Designing a minibinder against translationally-controlled tumor protein homolog

How can a small helical protein grip a site made largely of loops, where aromatic and sulfur-bearing side chains lie among acids and backbone groups? It must cover the greasy surfaces without leaving polar atoms stranded. The target here is the translationally-controlled tumor protein homolog from Pancrustacea, and the binder has 71 residues.

Target sequence: MRIYKDIITGDEMFSDTYKMKLVDEVIYEVTGKLVTRTHGDVQIEGFNPSAEEADEGTDAATESGVDIVLNHRLMETYAFGDKKSYTLYLKDYMKKLVAKLEETAPDQVDVFKTNMNKVMKDILGRFKELQFFTGESMDCDGMVAMCEYRDINGVSTPVMMFFKHGLLEEKF

Starting binder: SPEQQMKNFMKKLVQIMSDNGVSPRAIRKYYRILMKRLQALIAARKTVREKKRDLMALVKEFIAEFKAANQ

The two are predicted to dock like this:
Amino acid sequence: MRIYKDIITGDEMFSDTYKMKLVDEVIYEVTGKLVTRTHGDVQIEGFNPSAEEADEGTDAATESGVDIVLNHRLMETYAFGDKKSYTLYLKDYMKKLVAKLEETAPDQVDVFKTNMNKVMKDILGRFKELQFFTGESMDCDGMVAMCEYRDINGVSTPVMMFFKHGLLEEKF
Amino acid sequence: SPEQQMKNFMKKLVQIMSDNGVSPRAIRKYYRILMKRLQALIAARKTVREKKRDLMALVKEFIAEFKAANQ
């Protein structure tokens, strides 16, 4: 099993347990699903609750969301009030990734910049449709992952996007 | 829910900072600090009314810190 961690913050972002693909050599697209979970599910009650009483009760023992987000304790962030603010984040973040790549694989920097500029334009064109997530530390100076919903086989499906060059892969 | 109230509060706060000319980089810094304070408030074992009161107090404290930092 591989775990992917943010090279800046050390936060765990996701693992290789999901359907994933590499897009334009710079973005991992990781397919998630919406789930509802019950915390500490020791069989406690003796009575069968009504199926109609599904989850409106707002029980503190339940949580819902994208499985990737829940599994890796990703934190939704609302720090980007508009597209301009997010664009500045991307520019700042890109500089950090370039600086790292110049240390580790300087001959790849030009291709990385070309591929990232292409992907960044596409992402910015969809800004209003994106949710943004940090790792557990909530540090927006590290990676901010994106989530959007796509129709896959008629099902609205969360797809999360992570920057490959901002990740450290650890084999377990 | 307290989680939804935190979401709505943080969106409003980011908008207020932006409307008052706070740079996007500074907003990212303030956001993290305030999020940690809010999570501690939500994690406290208190009633909904006590949490709302504490949230208002936190808003006042943050506004005072924001004004001091931006003078």

All structures and effects below come from comparing computed models, not from measurement. Each step makes one substitution in the parent, the best design so far.

1. Binder R32, on helix 2, touches target M138 and D139, forms a salt bridge with D139 and hydrogen-bonds to the S137 backbone. Does R32A damage binding? Prediction: it doesn't; binding is about the same. Alanine only grazes M138, which suggests that arginine's polar contacts bring little net benefit. The parent stays.

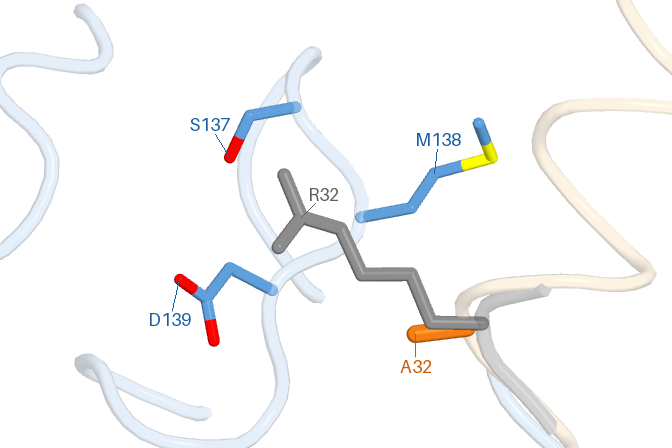
R32A beside target S137, M138 and D139, with the old side chain gray, the new one orange and target residues blue. In every panel, a dashed line is a polar contact in that particular model; the description keeps to bonds found in a majority of the models.

2. Is R32K, replacing that same arginine, likely to make the binder stickier? Prediction: yes, likely stickier. Lysine keeps only the contact with target M138. Elsewhere, binder M10 reaches target Y78 and binder Y31 gains a hydrogen bond to T77 and contact with C140, while binder Q39 leaves M138. The benefit may lie in how the neighbors settle. R32K joins the parent.

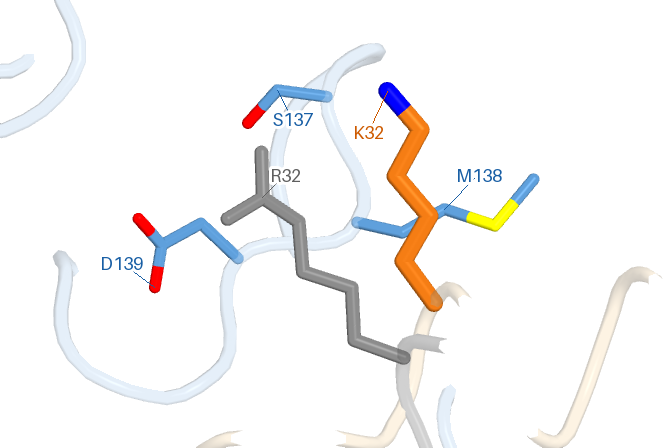
R32K with target S137, M138 and D139.

3. Binder K7, on helix 1, lies against target Y78. What happens to binding with K7W? Prediction: it decreases sharply. Tryptophan touches target E76 as well as Y78, but binder M10 loses Y78, Y31 loses its bond to T77, and K32 loses M138. The bulky ring probably disturbs how both helices sit. The parent is unchanged.

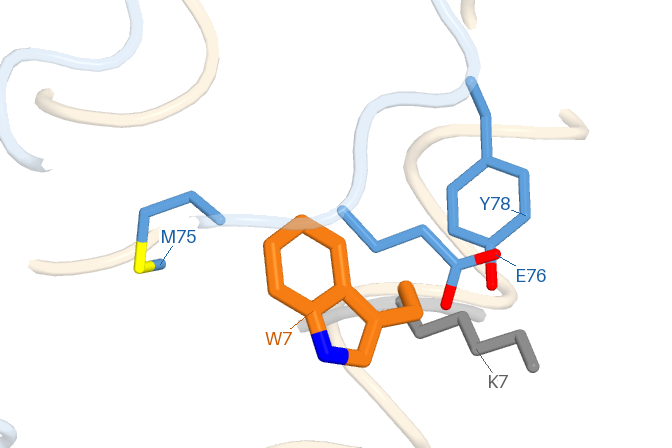
K7W with target M75, E76 and Y78, the old binder laid onto the new pose.

4. Binder K11, one turn along, also rests on target Y78. If only improvements are kept, does K11Q qualify? Prediction: it doesn't; binding is essentially flat. Glutamine still meets Y78, and binder I27 gains contact with target A79. Covering the ring apparently needs no positive charge here.

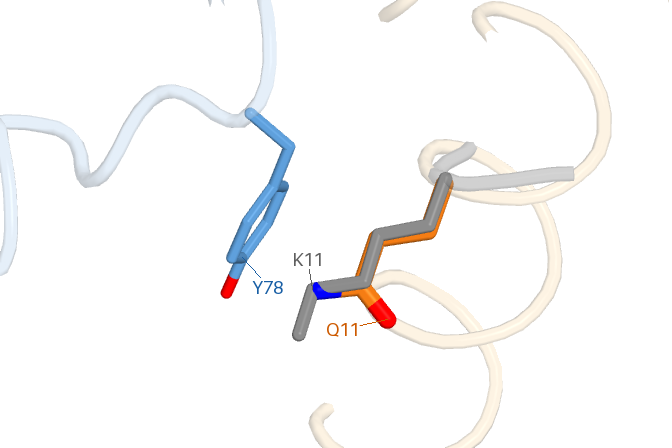
K11Q with target Y78.

5. Binder R28, on helix 2, contacts target Y89 and C140 and forms salt bridges with D92 and D141. Assess whether R28M damages binding. Prediction: it does, severely. The model no longer places the binder with confidence, so new contacts cannot be read. Methionine is long but uncharged, and the likely cost is the pairing with the acids. The parent stays.

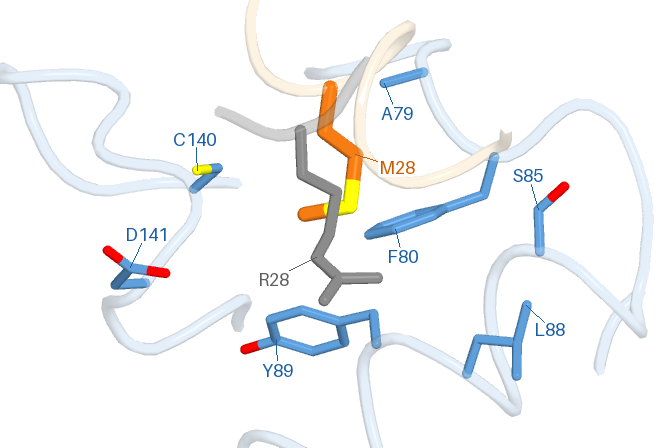
R28M amid target F80, L88, Y89, C140 and D141.

6. Binder R25, on helix 2, lies against target L88 and pairs with D92. Is R25Y likely to make the binder stickier? Prediction: no, likely less sticky. Tyrosine finds no lasting partner, binder R28 loses its bridge to target D141, and binder Y31 loses its T77 bond and C140 contact. A neutral ring seems unable to replace a flexible chain with a charged tip. The substitution is dropped.

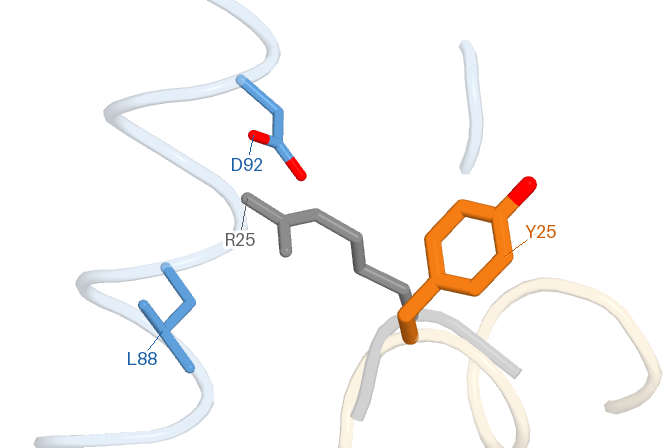
R25Y with target L88 and D92.

7. Binder K32 touches only target M138. What happens to binding with K32Q? Prediction: it stays roughly put. Glutamine touches M138 and D139 and bonds to the S137 backbone. Binder K29 pairs with target D141, and binder K36 and Q39 reach M138, but the M10 and Y31 contacts gained in step 2 disappear. These changes may cancel out, and lysine stays.

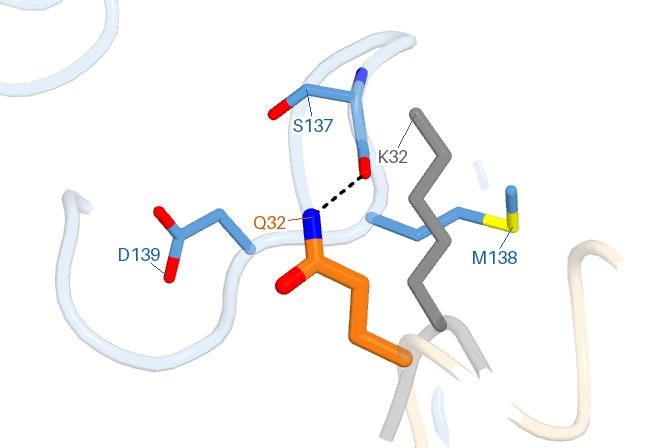
K32Q with target S137, M138 and D139.

8. Binder M35, on helix 2, rests against target M138. Does M35Q qualify as an improvement? Prediction: it qualifies; binding goes up greatly. Glutamine keeps that contact and adds a hydrogen bond to the target E76 backbone, while binder K36 and Q39 also reach M138. The binder gives up its M10 contact with Y78, R28 bridge to D141 and Y31 bond to T77. The amide probably helps by tying down a loop in a way methionine cannot. M35Q joins R32K in the parent.

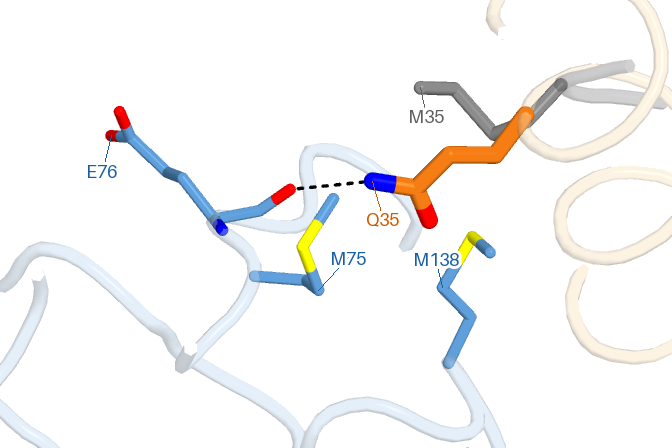
M35Q with target M75, E76 and M138.

9. Binder K7 still leans on target Y78. Assess whether K7E damages binding. Prediction: it does; binding suffers. Glutamate keeps the contact and even hydrogen-bonds to Y78, but it brings a negative charge close to target E76. Repulsion plausibly outweighs the new bond, so lysine is retained.

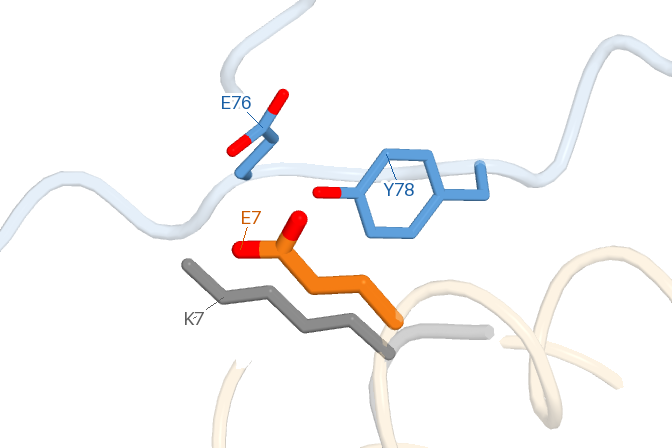
K7E with target E76 and Y78.

10. Binder Q39, on helix 2, contacts target M138. Is Q39N likely to make the binder stickier? Prediction: no, likely far less sticky. Asparagine, one carbon shorter, only brushes target M75 and M138, and binder Q35 loses its bond to the E76 backbone. Glutamine's reach may help hold this stretch of helix in position. The parent stays.

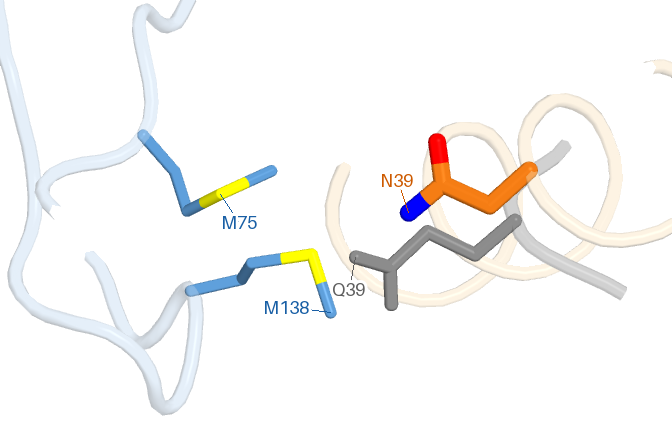
Q39N with target M75 and M138.

11. Binder R28 now touches target F80, Y89 and C140 and pairs with D92. What happens to binding with R28K? Prediction: it falls steeply. The model cannot settle on a reliable binding arrangement, although the charge is preserved. Taken with step 5, this suggests that the site needs arginine's flat guanidinium group, which can lie against rings while donating several hydrogen bonds. Arginine stays.

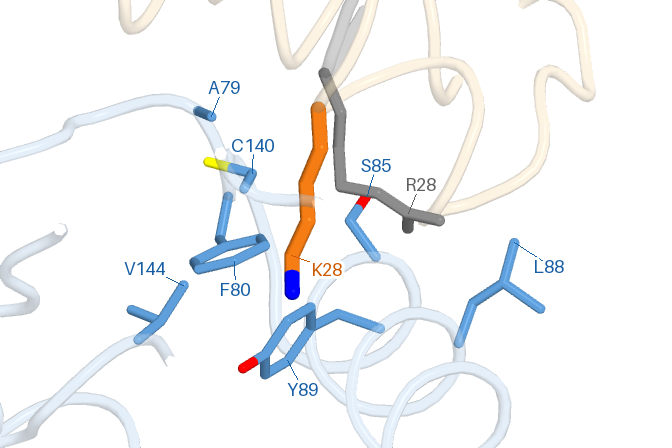
R28K with target F80, L88, Y89 and C140, the variant laid onto the earlier design's pose.

12. Binder P2, at the start of helix 1, just skims target G57. Does P2D qualify as an improvement? Prediction: it doesn't; binding is about level. Aspartate makes no consistent contact with the target, so the original touch was probably incidental. The parent is unchanged.

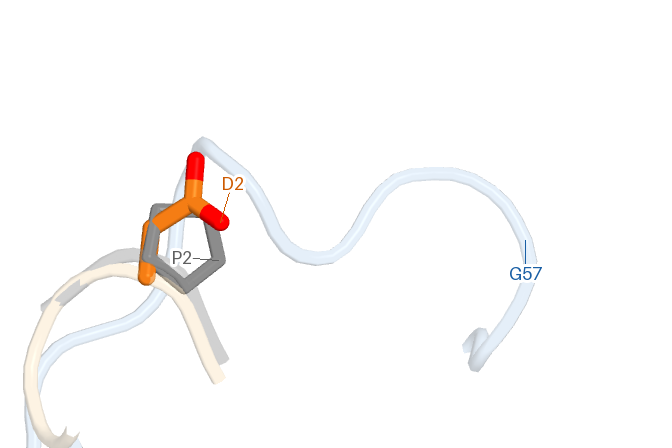
P2D with target G57.

13. Binder F62, on helix 3, has no persistent contact with the target. Does F62L damage binding? Prediction: it doesn't; binding is stable. Leucine likewise stays clear of the target and, being hydrophobic, presumably serves much the same role within the binder. With no gain, phenylalanine stays.

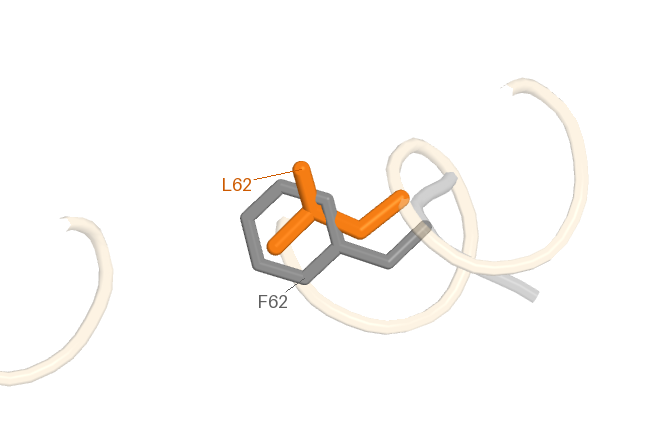
F62L, with no target residue close enough to be drawn.

14. Binder K32 still rests on target M138. Is K32Y likely to make the binder stickier? Prediction: no, likely much less sticky. Tyrosine bonds to target T77 and touches T134, M138 and C140, and other binder residues find new partners. However, binder R25 and R28 both lose their bridges to target D92, and R25 leaves L88. The ring appears to gain local contacts by shifting helix 2 off its anchor. It is not carried forward.

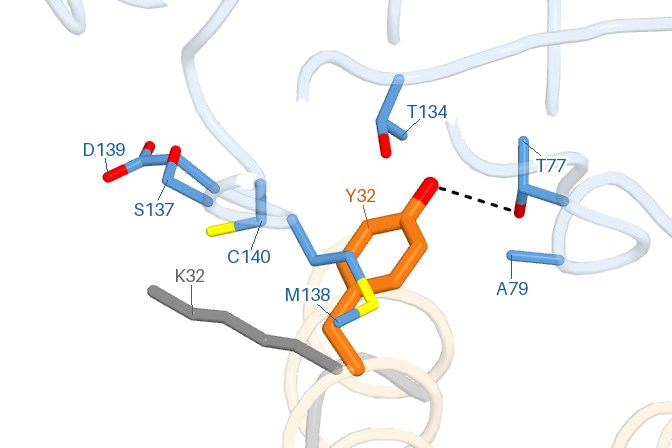
K32Y amid target T77, T134, M138 and C140.

15. Binder I27, on helix 2, makes glancing contact with target A79. What happens to binding with I27N? Prediction: it decreases greatly. No dependable placement of the binder emerges, which so faint a contact does not explain. Isoleucine may support the binder's own hydrophobic packing, where asparagine would fit poorly. The parent stays.

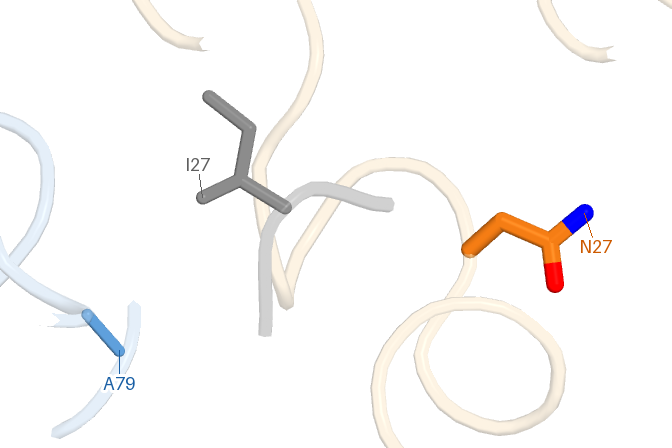
I27N with target A79, the variant laid onto the earlier design's pose.

The best design is R32K+M35Q. It is predicted to bind far better than the start, with a confidently modelled interface.

Final binder: SPEQQMKNFMKKLVQIMSDNGVSPRAIRKYYKILQKRLQALIAARKTVREKKRDLMALVKEFIAEFKAANQ

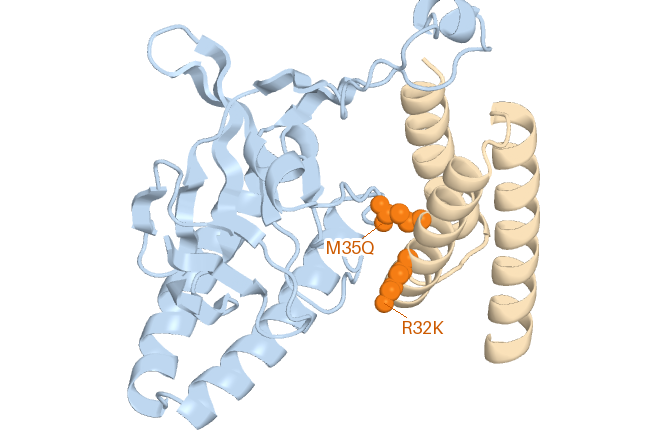
The final complex, with the target pale blue, the binder pale orange and the side chains that differ from the start as orange spheres.

What does this target want? The predictions favor an interface carried by binder helix 2, with arginines at 25 and 28 paired with target D92 and lying against L88 and Y89, respectively. They favor glutamine at 35 to bond with the E76 backbone, glutamine at 39 to reach M138, and lysine or glutamine at 32. Hydrophobic isoleucine is preferred at 27.

On helix 1, the predictions favor lysine at 7 and either lysine or glutamine at 11, against target Y78. Binder Y31 bonds to the Y78 backbone, while V14, P24 and K36 touch target A79, L88 and M138, respectively, though none of these binder positions was varied.

The predictions argue against aromatic rings at binder positions 7, 25 and 32, an acid near target E76, a shorter amide at 39, asparagine at 27, and even a conservative replacement at 28. Extra local contacts are not favored when they cost the salt bridges to target D92.